# Editing a minibinder against a Spirochaetota Hpt domain-containing protein

Target sequence: MMLQFWTMNNPAYPFIENLDEVLERLGGNKALLMKLLGKFGTAYRESGAELIRLLREGQREEAYRLVHSIKGVSSNLGIGALYRSAIELEQKMKSGAYDPLLPETVAFCAELDVTLKYL

Starting binder, 69 residues: PSNEYAGIVLLLIDVVEDLIAEVKRAAGQSEERAAALAEELAKTLRTLARFYPEYRRSEEEERRRRRRQ

Structure prediction before any mutation:
Amino acid sequence: MMLQFWTMNNPAYPFIENLDEVLERLGGNKALLMKLLGKFGTAYRESGAELIRLLREGQREEAYRLVHSIKGVSSNLGIGALYRSAIELEQKMKSGAYDPLLPETVAFCAELDVTLKYL
Amino acid sequence: PSNEYAGIVLLLIDVVEDLIAEVKRAAGQSEERAAALAEELAKTLRTLARFYPEYRRSEEEERRRRRRQ
């Protein structure tokens, strides 16, 4: 079924993919989804800047943990573009690439910014 | 250092804390509002309970992985 996400009438949060599956994970509770998205916005508002700082300071484990946390939340809330960018960055980090100028780092921070603008 | 459920569990706990505060504020002012908020709190706690076993399993797998190193 094409556009099932779109037919769930989600104009305020266009970045959510597979809304039916997201809501099922939350017990069908749309109000809870909205509260969790707000909490996401508050919790990760400065995380792009924090990631860059951690990478510049050589704090690799902290940088990895931040990206992994955002990946997990993005997966559970259906924030697909951010989730995919987090996967790509995490793979580079696992290979030893911890670099604030890496294309995957830049792309992840850009997707995070896009998501946060709706929150 | 990586539990993929830690983030969502922490966000759920933050929501629970907000709902508890809202119930307390509504208590003594509007029984109808307090009951509605308590119902939302109960639903949120049930959702947290659905995620918590996965969070615990992921924590145990991480600890086993570290001990094997």
């Amino acid at each position: 079924m094409m556009l099932q996400f779109w037919t769930m009438n989600n104009p305020a949060y266009p970045f959510i993919e597979n809304l039916d599956e997201v809501l099922e994970r939350l017990g069908g509770n749309k109000a809870l989804l909205m509260k969790l998205l707000g909490k996401f916005g508050t919790a990760y508002r400065e995380s792009g800047a924090e990631l860059i700082r951690l990478l510049r300071e050589g704090q690799r484990e902290e940088a990895y943990r931040l990206v992994h946390s955002i990946k997990g939340v993005s997966s559970n809330l259906g924030i697909g573009a951010l989730y995919r960018s987090a996967i790509e960055l995490e793979q580079k980090m696992k290979s030893g690439a911890y670099d604030p100028l890496l294309p995957e780092t830049v792309a992840f921070c850009a997707e995070l910014d896009v998501t946060l603008k709706y929150l | 250092p990586s539990n993929e459920y830690a983030g969502i569990v922490l966000l759920l706990i933050d929501v629970v804390e907000d709902l508890i505060a809202e119930v307390k504020r509504a208590a003594g002012q509007s029984e109808e509002r307090a009951a509605a908020l308590a119902e939302e709190l109960a639903k949120t706690l049930r959702t947290l309970a659905r995620f918590y076993p996965e969070y615990r399993r992921s924590e145990e797998e991480e600890r086993r992985r570290r001990r094997r190193q």

The site is mostly helical, with hydrophobic target residues L26, L32, L36, F40, V73 and L77 alongside the positively charged K35 and K39. The binder's first helix lays I8, L11, L12 and V15 against this surface, while D18 forms a salt bridge with target K39. From its second helix, T47 and R50 hydrogen-bond to the target's backbone at L26 and E24, respectively.

All structures and binding effects here come from computation, not measurement. Each mutant is compared with the baseline, the best design so far.

## D18E+E40R+R50Q

Consider D18E+E40R+R50Q, which is predicted to worsen binding greatly. The mutant cannot be placed reliably on the target. The edits alter the salt bridge to target K39 and the hydrogen-bond donor to target E24, and reverse a charge beside target N29. Any of these could be responsible.

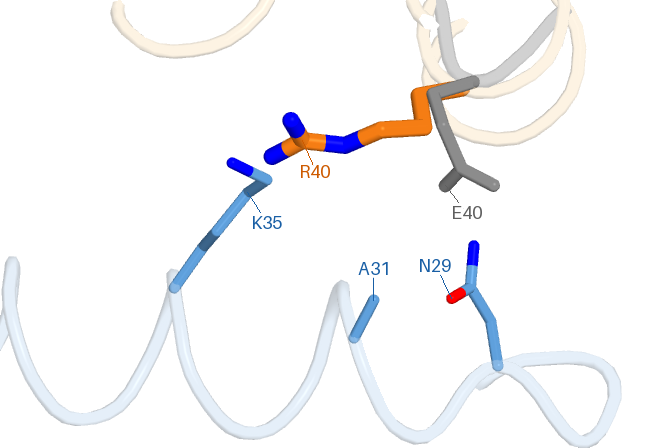
E40R, overlaid on the baseline pose near target N29, A31 and K35, with the old side chain gray, the new one orange and target residues blue. Here and below, any dashes link polar atoms that lie close in one sampled model; only those that persist from model to model count as bonds in the text.

## P1S+K43A

If P1S+K43A goes ahead, the baseline is expected to be roughly matched. S1 makes a backbone hydrogen bond to target H68, whereas proline only brushed target R65. A43, like the lysine before it, grazes target N29. Such peripheral contacts seem to count for little, and the baseline stays.

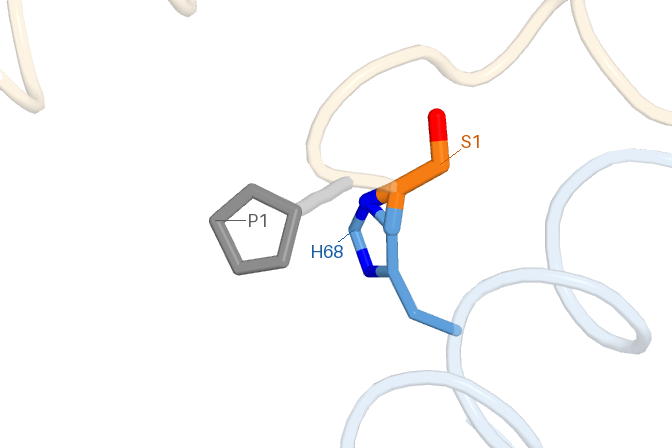
P1S beside target H68, with the old binder overlaid on the new pose.

## D14W+L19Y+E40T

Against the target, the D14W+L19Y+E40T form is predicted to perform far worse than the baseline. No dependable binding pose emerges. Two large aromatics replace residues near target K39 and K35, and another acid is lost beside target N29. Crowding is plausible, but the edits cannot be separated.

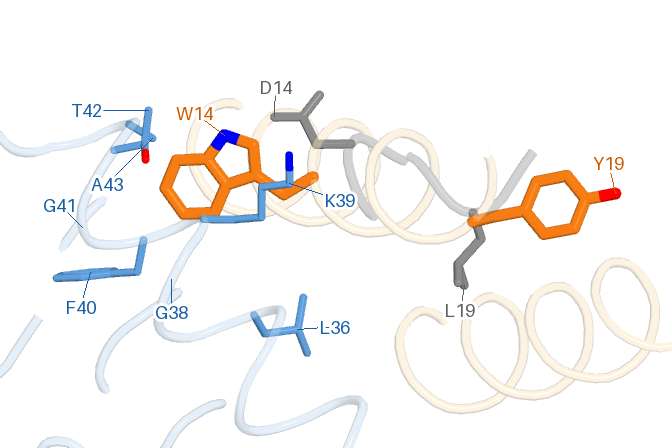
D14W and L19Y, overlaid on the baseline pose near target L36, K39, F40 and A43.

## E4K+Y5N+L12D

The E4K+Y5N+L12D variant is assessed next, and its computed binding is much weaker. Its placement is uncertain. Binder E4 and Y5 touch the target only lightly, but L12 rests against target L32 and L36. Burying a carboxylate among leucines costs its hydration, making L12D the main suspect.

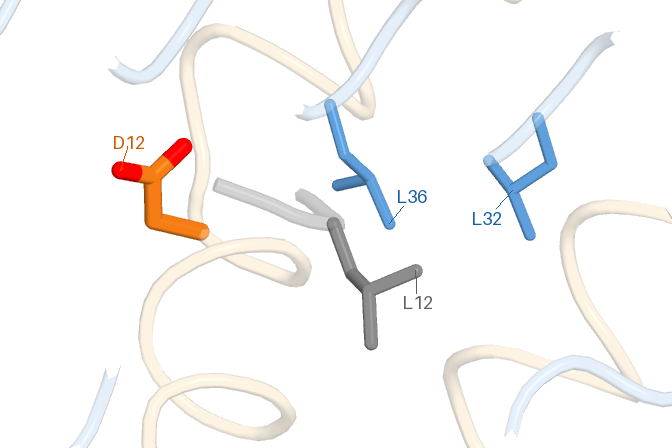
L12D, overlaid on the baseline pose beside target L32 and L36.

## E4M+A6P+K43A

Consider E4M+A6P+K43A, which leaves predicted binding about the same. The pose shifts: P6 newly meets target Y44, Y5 reaches target R65, and position 4 loses its light contacts. Binder R65 pairs with target E61, but binder E62 also approaches that acid, and T47 loses its hydrogen bond. Gains and losses may cancel, and nothing is kept.

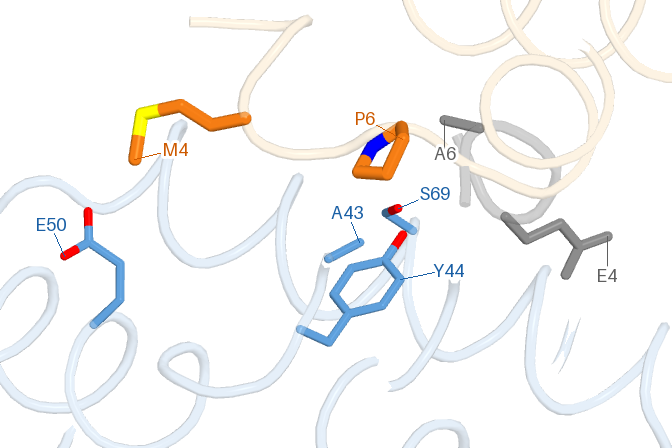
E4M and A6P with target A43, Y44, E50 and S69, the old binder overlaid on the new pose.

## S2V+N3M+D14S

With S2V+N3M+D14S, the modelled mutant about equals the baseline. Positions 2 and 3 let go of target H68, while S14 keeps touching target K39 and adds a hydrogen bond to it. The binder's tail again gains both attractive and repulsive charge pairings, and T47's hydrogen bond disappears. Position 14 apparently need not be acidic. The baseline stands.

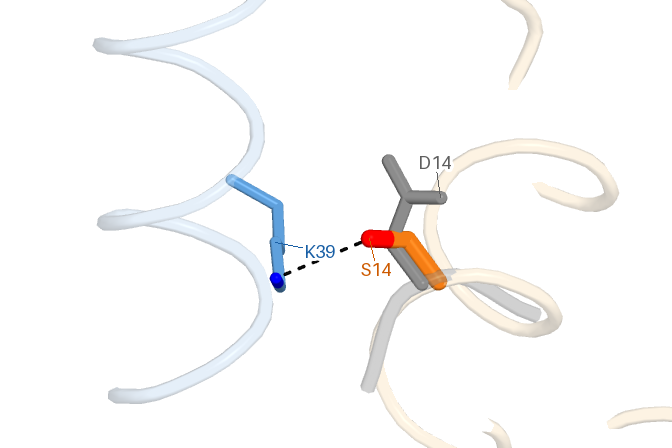
D14S beside target K39.

## D14E+G28K

The D14E+G28K form is predicted to perform worse than the baseline. E14 lies against target K39 as aspartate did, and position 28 has no lasting target contact before or after. Elsewhere, V15 loses touch with target K39 and T47 loses its hydrogen bond, though neither edited residue's own contacts explain the decline.

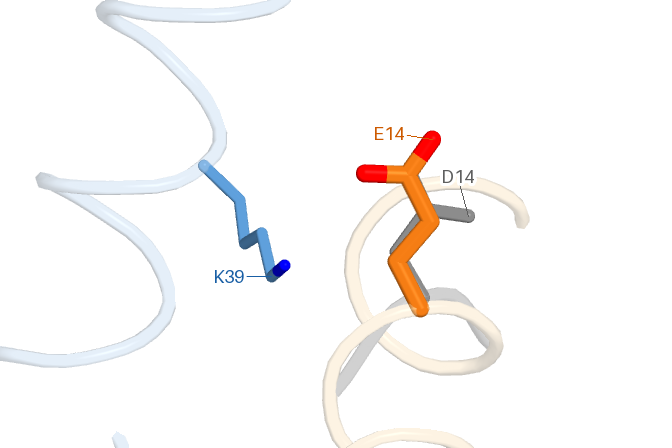
D14E beside target K39.

## E4Y+D18E

For the E4Y+D18E variant, computed binding is on par with the baseline. Y4 turns a glancing contact into packing against target G72 and S75, with a hydrogen bond to the latter. The longer E18 bridges both target K35 and K39, but binder R66 nears the like-charged target R65. The pair is not kept, though it suggests D18E alone did not undo the first mutant.

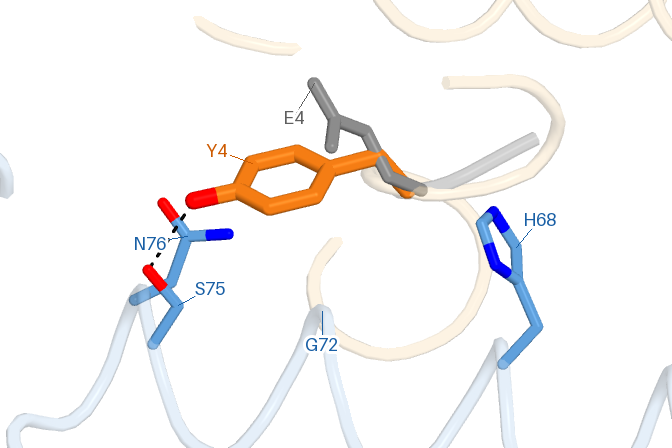
E4Y among target H68, G72, S75 and N76.

## D18L+K43A+T47S

Consider D18L+K43A+T47S, which sharply worsens predicted binding. L18 touches target K39 but cannot form a salt bridge, and V15 loses that lysine. S47 keeps the backbone hydrogen bond but, lacking threonine's methyl group, no longer nestles against target L26 and L32. Since K43A was tolerated earlier, the lost charge pair, the lost packing or both probably matter more.

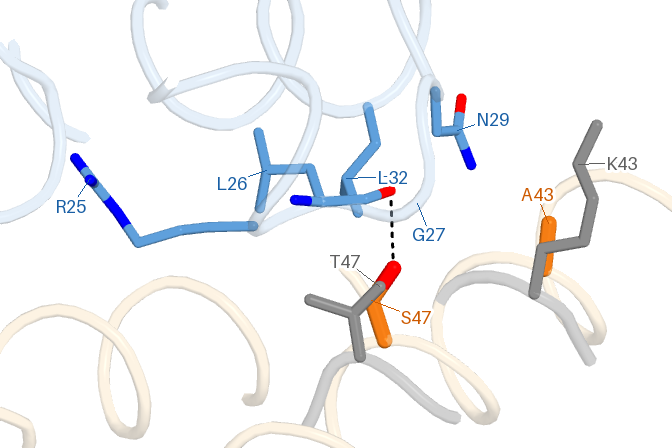
T47S and K43A near target R25, L26, G27, N29 and L32.

## E4S+G7K+D18W

If E4S+G7K+D18W goes ahead, the baseline is expected to remain the far better binder. The mutant finds no trustworthy pose. Binder G7 lies close to target Y44, S69 and V73, where a lysine may not fit, and tryptophan removes the acid that pairs with target K39. Either could account for the drop.

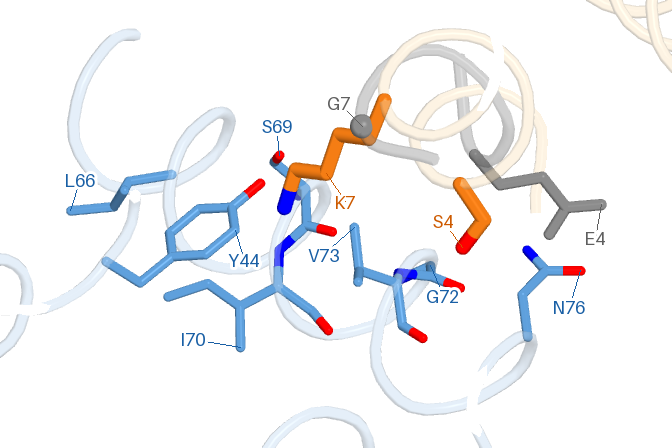
E4S and G7K, overlaid on the baseline pose near target Y44, S69, G72, V73 and N76.

## L12K+E22I

Against the target, L12K+E22I performs much worse in the prediction. The docking becomes unreliable. E22I removes an acid near target K35, and L12K puts a charge against target L32 and L36. Taken with L12D, this suggests that the leucine patch rejects either charge.

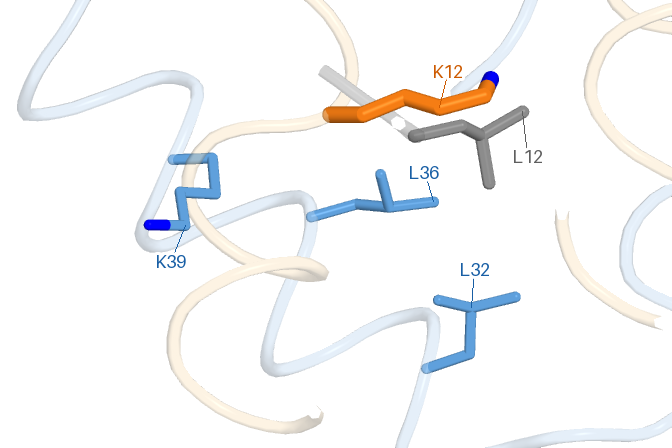
L12K, overlaid on the baseline pose near target L32, L36 and K39.

## D14L+R50H

Assessed next is D14L+R50H, whose modelled binding is level with the baseline. L14 still rests against target K39, whose long aliphatic stem can suit a leucine. H50 only skims target R25, giving up arginine's hydrogen bond to target E24, so that bond looks dispensable. V15 and T47 lose the same contacts as in D14E+G28K, so those losses alone hardly explain that decline. The baseline is unchanged.

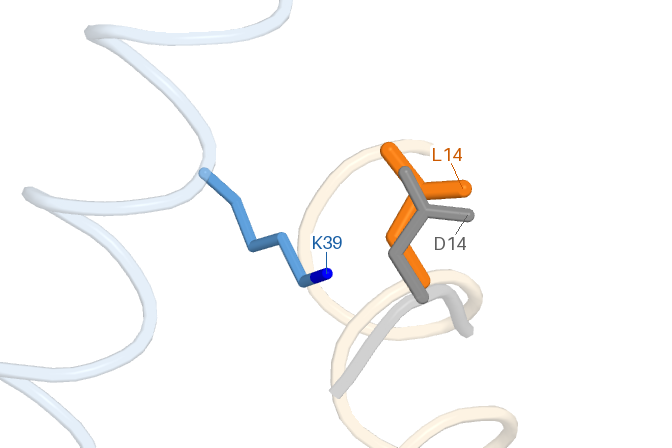
D14L beside target K39.

## D14E+L45K+E54L

Consider D14E+L45K+E54L, which is predicted to improve binding. E14 preserves the contact with target K39, while positions 45 and 54 stay clear of the target before and after. The contacts do not explain the gain, and D14E also appeared in a weaker mutant. An indirect effect through the second helix is possible. All three edits enter the baseline.

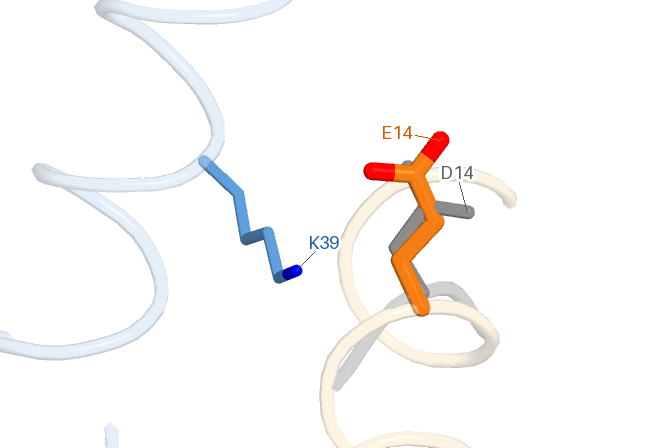
D14E beside target K39.

## G7W+L12K+E40L

If G7W+L12K+E40L goes ahead, the new baseline is expected to be much the stronger binder. The mutant has no convincing placement. Bulk arrives beside target Y44 and V73, a charge faces target L32 and L36, and leucine cannot make the hydrogen bond that binder E40 now forms with target N29. Each is a plausible cause.

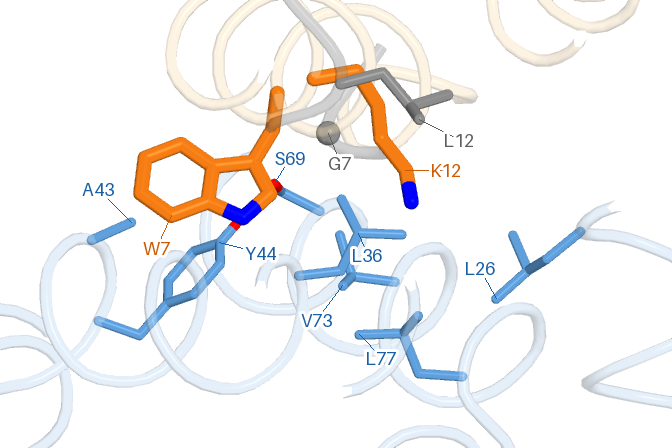
G7W and L12K, overlaid on the baseline pose near target L26, L36, Y44, V73 and L77.

## G7W+E40N+K43N

The G7W+E40N+K43N form is computed to perform far worse than the baseline. Its pose is unresolved even with L12 intact. Tryptophan may prevent the first helix from settling near target Y44 and V73, but both asparagines also change the binder's surface beside target N29, so the cause remains open.

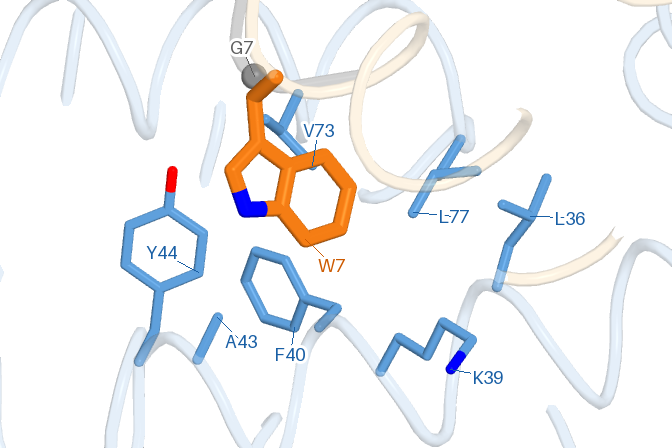
G7W, overlaid on the baseline pose near target L36, F40, Y44, V73 and L77.

## L10R+L11F

For the L10R+L11F variant, predicted binding is stronger than the baseline's. F11 keeps leucine's contacts with target K39 and F40 and extends to target A43, Y44 and V73. R10 brushes target A43 and Y44, where leucine made no lasting contact. The ring filling more of a hydrophobic hollow is the likeliest explanation, although neither edit is tested alone. Both are kept.

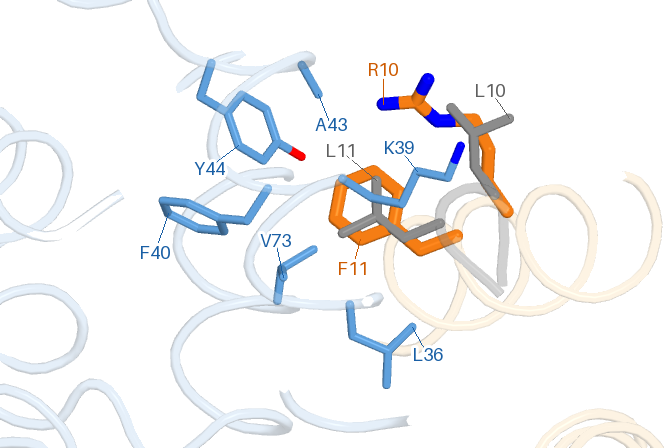
L11F and L10R near target L36, K39, F40, A43, Y44 and V73.

## What the predictions favor

The best design overall carries L10R+L11F+D14E+L45K+E54L. It is predicted to bind better than the starting design, with a confidently modelled interface.

Final sequence: PSNEYAGIVRFLIEVVEDLIAEVKRAAGQSEERAAALAEELAKTKRTLARFYPLYRRSEEEERRRRRRQ

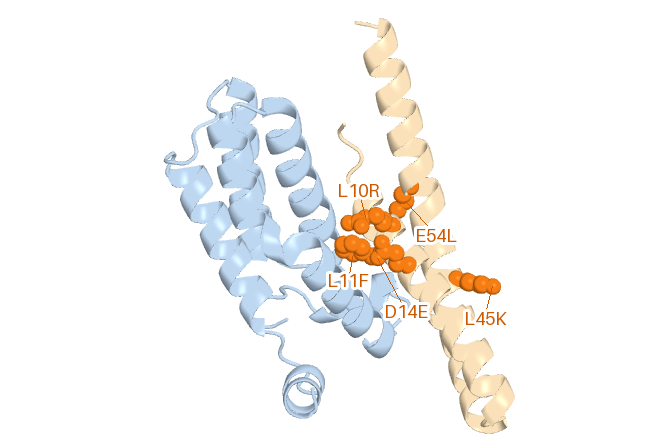
The whole final complex, with the target pale blue, the binder pale orange and side chains that differ from the start as orange spheres.

The predictions favor a hydrophobic face on the binder's first helix: I8 against target L36 and L77, L12 against target L32 and L36, and V15 against target L32 and the stems of K35 and K39. An aromatic at binder position 11 appears to suit the hollow around target F40, Y44 and V73.

Around that core, they favor an acid at binder position 18 for target K39, with E22 pairing with target K35 in the final model. On the second helix, T47 offers both a hydroxyl and a methyl group to target L26, F51 adds packing there, and E40 hydrogen-bonds to target N29. Positions 14 and 50 and the N-terminal loop are more forgiving.

The changes to avoid are a charge at binder position 12, a large side chain in place of G7, and loss of the acid at 18 or 40. Each appears only in mutants with much weaker predicted binding, though always alongside other edits, so its individual cost is inferred.